The target is a calcium-binding protein from the cyanobacterial order Nostocales. Its binding site is a mostly helical surface with a short stretch of loop, mixing hydrophobic, polar and charged side chains. The binder is an 82-residue minibinder.

Target sequence: MSVAAPQDLLDRKFDVCFTHADIDGNGFFEWEDVLALATRIADCLGEPKDSPKGQKLFQTFTDFWTYVQAKMDVDNDGKVSPEEWRNGLRNAFAKDPEAYKAGFRPLAEATFKVCDRDGDGSLEQSEFAKFHEAFGCKSANSELAFQKLDSDGDGELTVDELLSAWEEYYTSNDPNARGNWLYGDVWDETVVVGSKIIR

Starting binder sequence: QSRLEKFIKALFEYIKEFEDNITEEAVKELVSNAKIFFEKKKLDDDDYYAAKVKSEDKEYYLIMSEESYEEFKELFKEYKKQ

A model of the two together, with the target as the first chain:
């Protein structure tokens, strides 16, 4: 199954994100992917699932899924197709800053709070790499992404910088936005979107 | 304590560990309007235990140890017997 060609950079970024979000590769984003992704984040970062941070992580993913179903699951079948995902992210978040703040930003905050193992408000490259590992990103892309996102070159990314990068990734068509590097090189040809849609 | 009060208190004590502004009154309202499900799931080789507490406006998905899970299920069963 194929999706329509991307209309712009946002479409491409949404397609790339869908590839990482569809953990089991069945061509749909569904509750099982939400649970699996939250689990992988906790496991990659060494956070116990039943710790306060772990429970908060799972809860924010649950809140996100509830929001996604309400906004994107047009036929209420519990599955979000690549087209529903692309259109949903654009209409619910890229075009609506208040909806982004309410429905998506909390997920980024909870994710990076788990990644920030020391609680100092910053991630070193190793913590960022584990964030990428949880999303199935290539390690070579993770190193480059960290370099591109680290604007002052000091070897750390603040949580605020990562939250800004998250917002840019999901809301901006600017080809020069630093946030385009959130998951690596968005134009990497080795990202296999079509094979995860085949079910 | 009534079976309902025991369940509400246990649930409140659990949620307050990760939700700073939760009150026992809010949990009582949640329980009065919610459907509650217990889920055991296997991801890779690990067992996961969860309670799902779902109302019209809010859903909690509480990951817990096996011991806590069995305790919650027992408290819920006692509550439902009334």
């Amino acid at each position: 199954m194929s999706v329509a060609a991307p209309q712009d950079l946002l479409d491409r970024k949404f397609d790339v994100c869908f590839t990482h979000a569809d953990i089991d590769g069945n061509g749909f984003f569904e509750w099982e992917d939400v649970l699996a992704l939250a689990t992988r984040i906790a496991d990659c970062l060494g956070e116990p699932k039943d710790s306060p941070k772990g429970q908060k992580l799972f809860q924010t993913f649950t809140d996100f899924w509830t929001y996604v179903q309400a906004k994107m699951d047009v036929d209420n079948d519990g599955k979000v197709s690549p087209e529903e995902w692309r259109n949903g992210l654009r209409n619910a978040f890229a075009k609506d800053p208040e909806a982004y703040k309410a429905g998506f930003r909390p997920l980024a905050e909870a994710t990076f709070k788990v990644c920030d193992r020391d609680g100092d408000g910053s991630l070193e490259q190793s913590e960022f790499a584990k964030f990428h590992e949880a999303f199935g990103c290539k390690s070579a892309n993770s190193e480059l992404a960290f370099q591109k996102l680290d604007s002052d070159g000091d070897g750390e990314l603040t949580v605020d910088e990562l939250l800004s990068a998250w917002e840019e990734y999901y809301t901006s068509n600017d080809p020069n936005a630093r946030g385009n590097w959130l998951y690596g090189d968005v134009w990497d040809e080795t990202v296999v979107v079509g094979s995860k849609i085949i079910r | 304590q009534s079976r309902l009060e025991k369940f509400i208190k246990a649930l409140f004590e659990y949620i307050k560990e990760f939700e700073d502004n939760i009150t026992e009154e809010a949990v009582k309202e949640l329980v009065s309007n919610a459907k509650i499900f217990f889920e055991k799931k296997k991801l890779d080789d690990d067992d996961y235990y969860a309670a799902k507490v779902k109302s019209e406006d809010k859903e909690y998905y509480l990951i817990m140890s096996e011991e806590s899970y069995e305790e919650f299920k027992e408290l819920f069963k006692e509550y439902k017997k009334q």

In the starting model, the binder's first helix lies against target Gln55, Lys56 and Gln59. Its three strands cover much of the remaining site, including target Trp31, Glu32, Leu35, Thr39, Lys49, Phe58 and Thr62. All structures and binding effects described here are computed predictions, not laboratory measurements. Each round makes substitutions in the best design so far, called the reference, and is judged against it.

## Round 1: Y61L

Y61L is predicted to be severely damaging. Binder Tyr61, on the third strand, rests against target Trp31, Leu35 and Thr62 and makes a backbone hydrogen bond to Gln59. With leucine there, the binder can no longer be placed reliably on the target. The starting design may depend on the broad aromatic ring to hold its position, and it remains the reference.

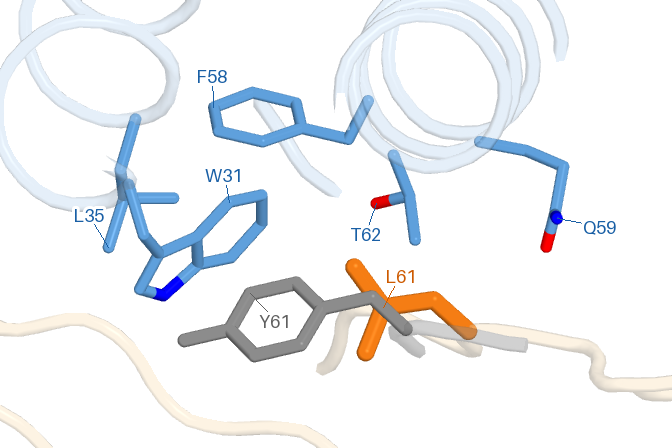
Y61L beside target Trp31, Leu35, Phe58, Gln59 and Thr62, with the old side chain in gray, the new one in orange and target residues in blue. These views use one predicted model apiece and draw its polar contacts as dashes; the text follows the consensus of the predictions, so the two can differ.

## Round 2: Y60T

Next door, Y60T is computed to be highly unfavorable. Binder Tyr60 lies against target Gln59, and the threonine variant has no dependable bound arrangement. Threonine generally suits strands, so the likelier problem is the loss of the large ring and the packing it supplies.

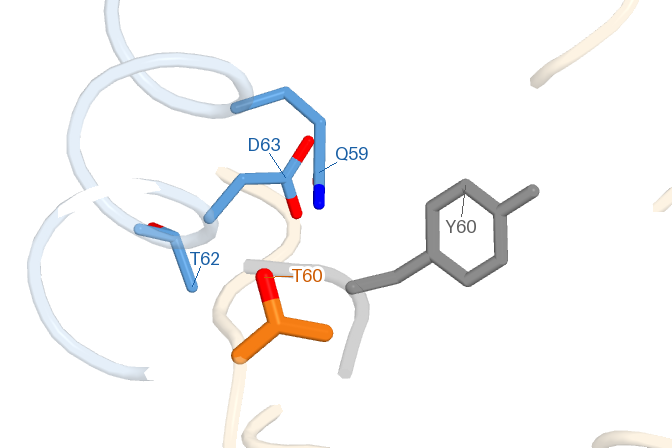
Y60T, laid onto the earlier design's pose, with target Gln59, Thr62 and Asp63.

## Round 3: Y60S

Y60S is far inferior by the score. Serine is smaller still, and again no convincing complex emerges. Both replacements keep a hydroxyl group, which suggests that tyrosine's ring is what matters, either for covering target Gln59 or for supporting the binder's own fold. Tyr60 stays.

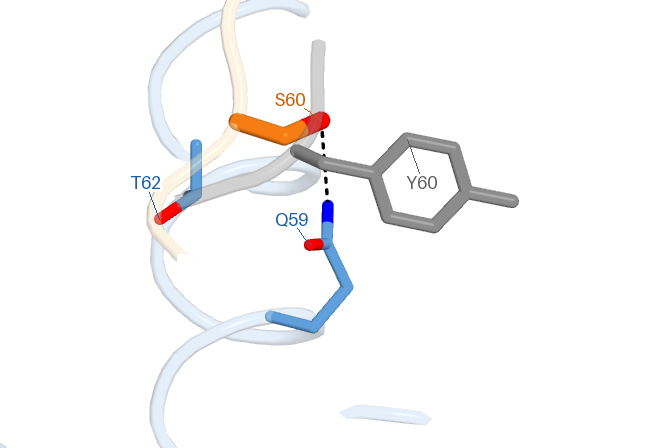
Y60S with target Gln59 and Thr62.

## Round 4: E17M+F18I

The pair E17M+F18I, in the first helix, is predicted to be advantageous. Binder Glu17 only grazes target Pro52, whereas Met17 settles against both Pro52 and Gln55. Binder Ile18 keeps the packing that Phe18 has with target Gln55 and Gln59, while its contact with Lys56 changes from packing to a backbone hydrogen bond. Elsewhere, binder Leu43 loses touch with target Thr39.

A flexible, nonpolar methionine plausibly suits a proline ring better than a charged glutamate does, but the substitutions arrive together and neither can take the credit alone. Both enter the new reference.

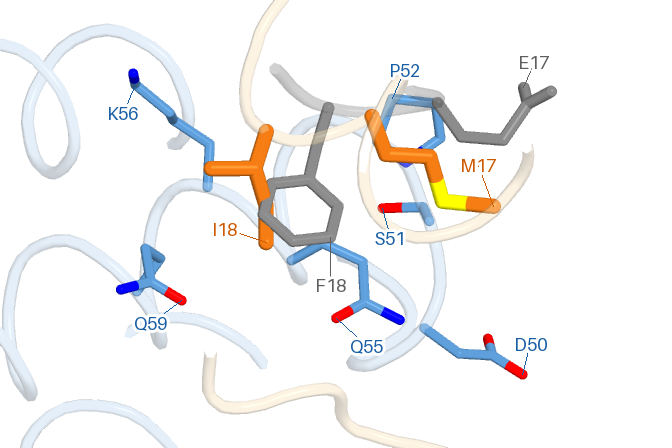
E17M+F18I with target Asp50, Ser51, Pro52, Gln55, Lys56 and Gln59.

## Round 5: Y61L

Made in the updated reference, Y61L is predicted to boost binding. Binder Leu61 retains the contacts with target Trp31 and Thr62 and the backbone hydrogen bond to Gln59, and it trades Leu35 for Phe58. Binder Leu43 also returns to target Thr39 as binder Tyr48 leaves it.

This is the very substitution that fares so badly in round 1, and the only difference in background is E17M+F18I. Perhaps the revised helix steadies the binder enough for leucine to fit against the target's aromatic rings. A verdict on a substitution can depend on the sequence around it. Leu61 is carried forward.

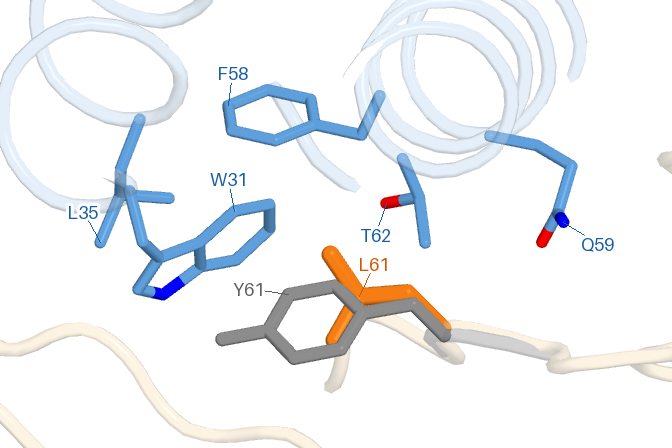
Y61L with target Trp31, Leu35, Phe58, Gln59 and Thr62.

## Round 6: E39A

On the first strand, E39A is predicted to be very harmful. Binder Glu39 merely brushes target Trp31, and Ala39 makes no lasting contact with the target. Binder Leu61 also loses its packing against target Thr62. These modest changes do not explain so large a drop, though alanine's low preference for strands could play a part. Glu39 is retained.

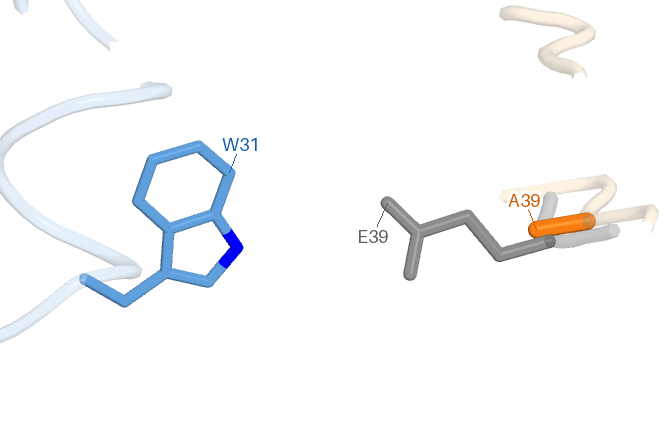
E39A beside target Trp31.

## Round 7: L61T+L62Y

L61T+L62Y, on the third strand, is predicted to diminish binding sharply. Binder Thr61 keeps the backbone hydrogen bond to target Gln59 and forms a hydrogen bond to Thr62, but gives up leucine's packing against Trp31, Phe58 and Thr62. Binder position 62 hardly reaches target Gln55 as either leucine or tyrosine, while binder Ile18 gains packing against target Lys56.

A reasonable reading is that a hydrogen bond cannot replace hydrophobic cover over the aromatic rings, although Tyr62 may carry a cost of its own. Neither substitution is kept.

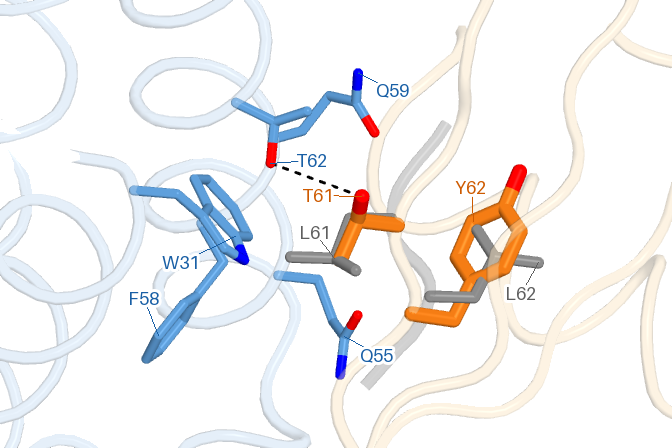
L61T+L62Y with target Trp31, Gln55, Phe58, Gln59 and Thr62.

## Round 8: I18D

Back in the first helix, I18D is computed to be strongly unfavorable. Binder Ile18 nestles against target Gln55 and Gln59, and with aspartate the model finds no trustworthy placement for the binder. Glutamines have polar tips, but their methylene groups offer a surface for nonpolar packing. A short, charged side chain probably covers that surface poorly and is costly to shield from water. Ile18 remains.

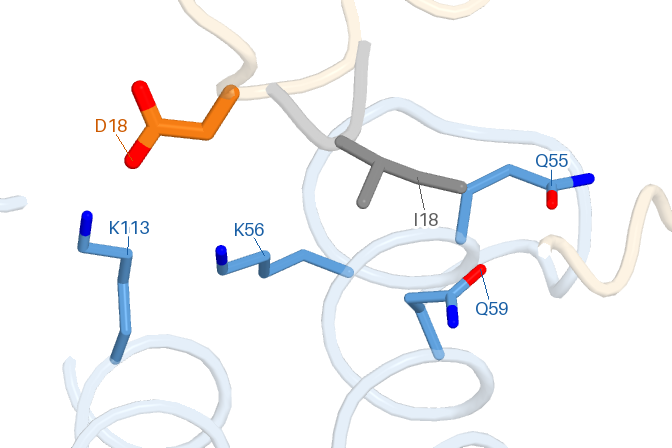
I18D with target Gln55, Lys56, Gln59 and Lys113.

## Round 9: I63V+K81N

I63V+K81N is predicted to be tolerated, leaving the design about level with the reference. On the third strand, binder Val63 preserves isoleucine's packing against target Lys49 and Phe58 and its backbone hydrogen bond to Gln55, but no longer reaches Asp50. Binder Leu61 also slips off target Thr62. Position 81, in the binder's third helix, has no persistent target contact before or after. With no clear gain, the reference is unchanged.

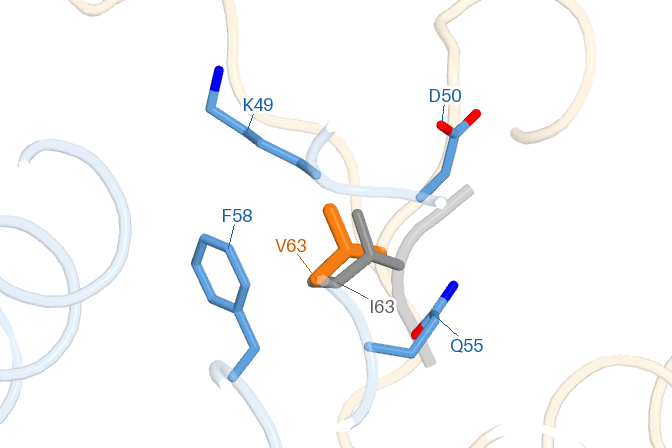
I63V with target Lys49, Asp50, Gln55 and Phe58.

## Round 10: I63L

I63L is inferior by the score and is dropped. Like valine, binder Leu63 holds on to target Lys49, Phe58 and Gln55 and loses Asp50, so these contacts do not explain the difference between them. This time, however, binder Leu43 comes away from target Thr39. Isoleucine and valine both branch at the beta carbon, a shape that favors strands, and leucine's more distant branch may seat the sheet less well.

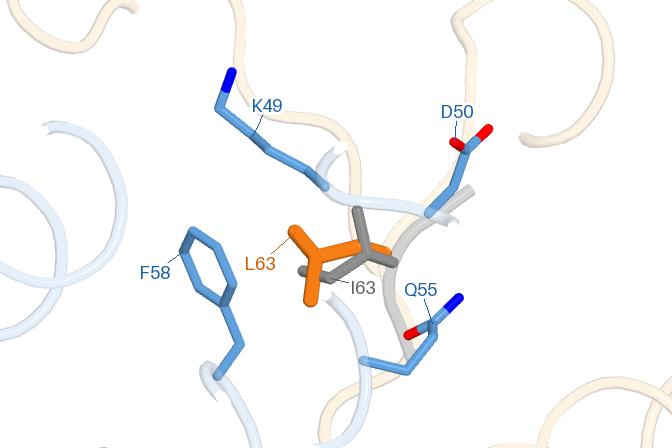
I63L with target Lys49, Asp50, Gln55 and Phe58.

## Round 11: K41F

K41F, on the first strand, is predicted to be highly damaging. In the reference, binder Lys41 only skims target Glu32 and Leu35, whereas Phe41 sits against Leu35. Binder Tyr48 shifts from target Leu35 to Thr39 and Lys49, and the salt bridge between binder Asp46 and target Lys49 disappears.

The ring thus adds local packing but appears to disturb its neighbors. It also removes a positive charge near the target's acidic Glu32, which may add to the cost. Lys41 stays.

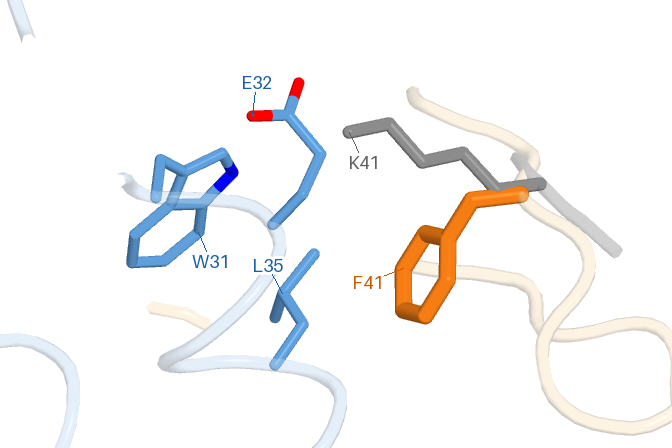
K41F with target Trp31, Glu32 and Leu35.

## Round 12: L43M

Further along that strand, L43M is predicted to be harmless, with no real gain. Binder Met43 touches target Thr39 just as Leu43 does. Binder Asp45 moves close to the similarly charged target Asp43, without an evident net penalty. This position seems to accept either nonpolar side chain, and the reference keeps leucine.

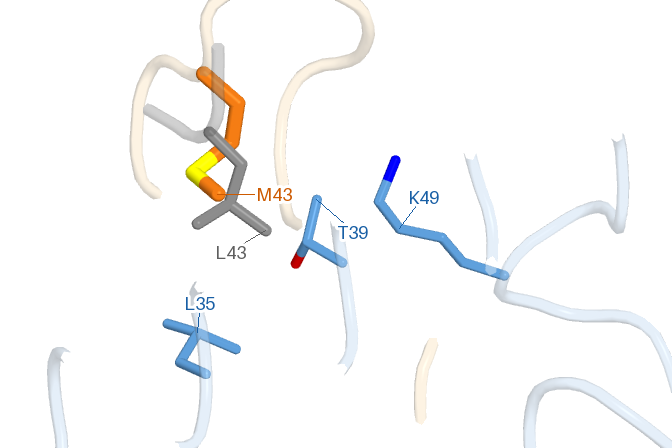
L43M with target Leu35, Thr39 and Lys49.

## Round 13: A50M

On the second strand, A50M is predicted to be helpful. Binder Ala50 makes no consistent contact with the target, but the longer Met50 reaches target Leu35. Around it, binder Lys41 and Leu43 gain packing against target Glu32, and binder Tyr48 forms a hydrogen bond to target Thr39. In exchange, binder Leu43, Glu59 and Leu61 lose their packing against target Thr39, Thr62 and Phe58, respectively.

Methionine probably fills unused space beside a hydrophobic target residue, with enough flexibility to let its neighbors adjust. This variant becomes the reference.

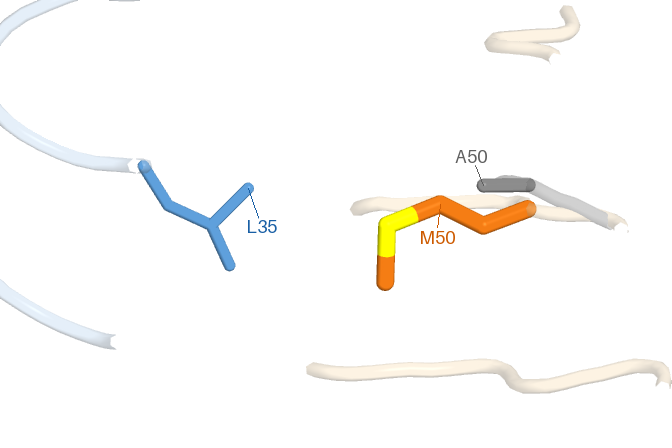
A50M beside target Leu35.

## Round 14: I63V

Tried alone, I63V is computed to be neutral. Binder Val63 matches isoleucine's packing against target Lys49 and Phe58 and its backbone hydrogen bond to Gln55, although binder Lys41 loses its packing against target Glu32. Isoleucine's extra carbon appears dispensable, consistent with branching mattering more than size here. The reference stands.

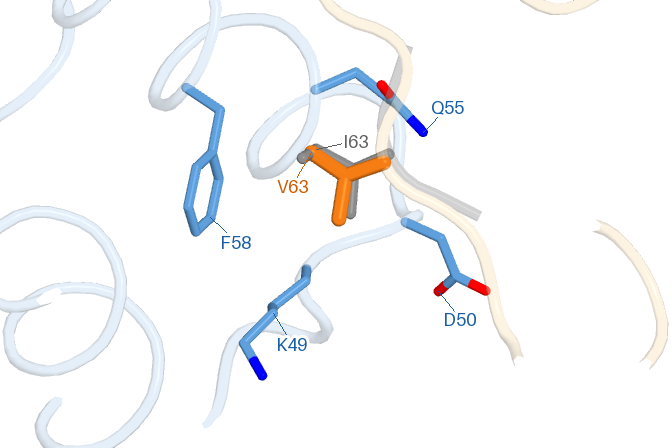
I63V with target Lys49, Asp50, Gln55 and Phe58.

## Round 15: V31A+I63V

V31A+I63V is about equal to the reference by the score. Binder position 31, in the second helix, has no stable target contact as valine or alanine, and Val63 again reproduces the contacts of Ile63. Comparison with round 14 suggests that V31A has little effect of its own. Neither substitution is adopted.

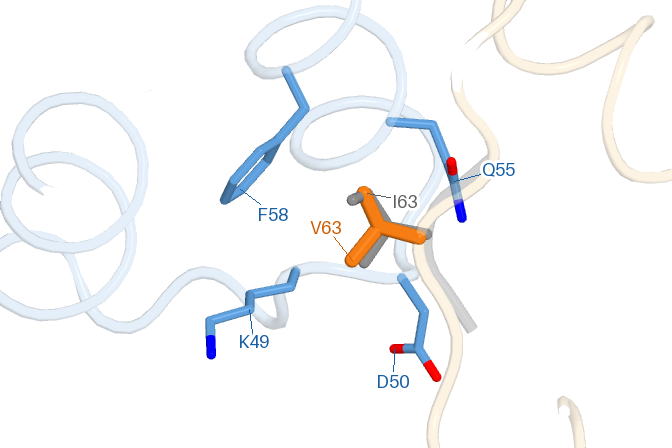
I63V with target Lys49, Asp50, Gln55 and Phe58.

## What the target wants from a binder

The best design is the one from round 13, which carries E17M+F18I+A50M+Y61L. It is far superior to the start by the score, and its interface is modelled with confidence.

Final binder sequence: QSRLEKFIKALFEYIKMIEDNITEEAVKELVSNAKIFFEKKKLDDDDYYMAKVKSEDKEYLLIMSEESYEEFKELFKEYKKQ

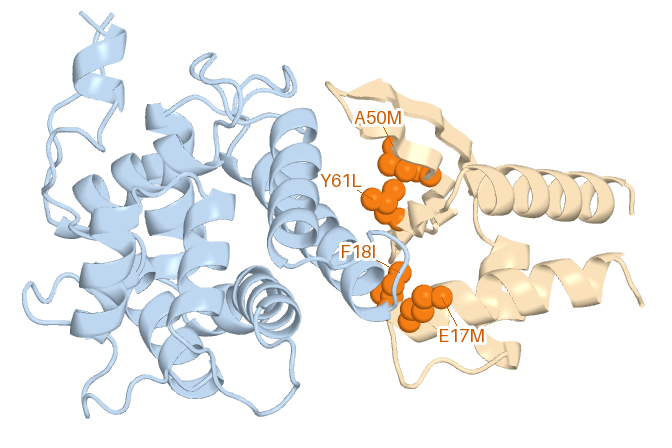
The whole final complex, with the target in pale blue, the binder in pale orange and side chains that differ from the start as orange spheres.

The predictions favor nonpolar packing around a strand held by backbone hydrogen bonds, from binder Glu59 and Leu61 to target Gln59 and from binder Ile63 to target Gln55. In the binder's first helix, they favor Met17 and Ile18 as a pair over target Pro52, Gln55 and Gln59. Binder position 61 does best with a sizable hydrophobic side chain against target Trp31, with leucine preferred to tyrosine only once that pair is present. Position 63 suits a beta-branched isoleucine or valine against target Lys49 and Phe58.

Across the rest of the binder's sheet, the models favor methionine at 50 to reach target Leu35, lysine at 41 to form a salt bridge with target Glu32, and leucine or methionine at 43. They also favor keeping binder Tyr60 and Glu39, despite their sparse contacts. The binder changes they argue against are small polar residues at 60, aspartate at 18, alanine at 39, phenylalanine at 41, leucine at 63 and the combination L61T+L62Y.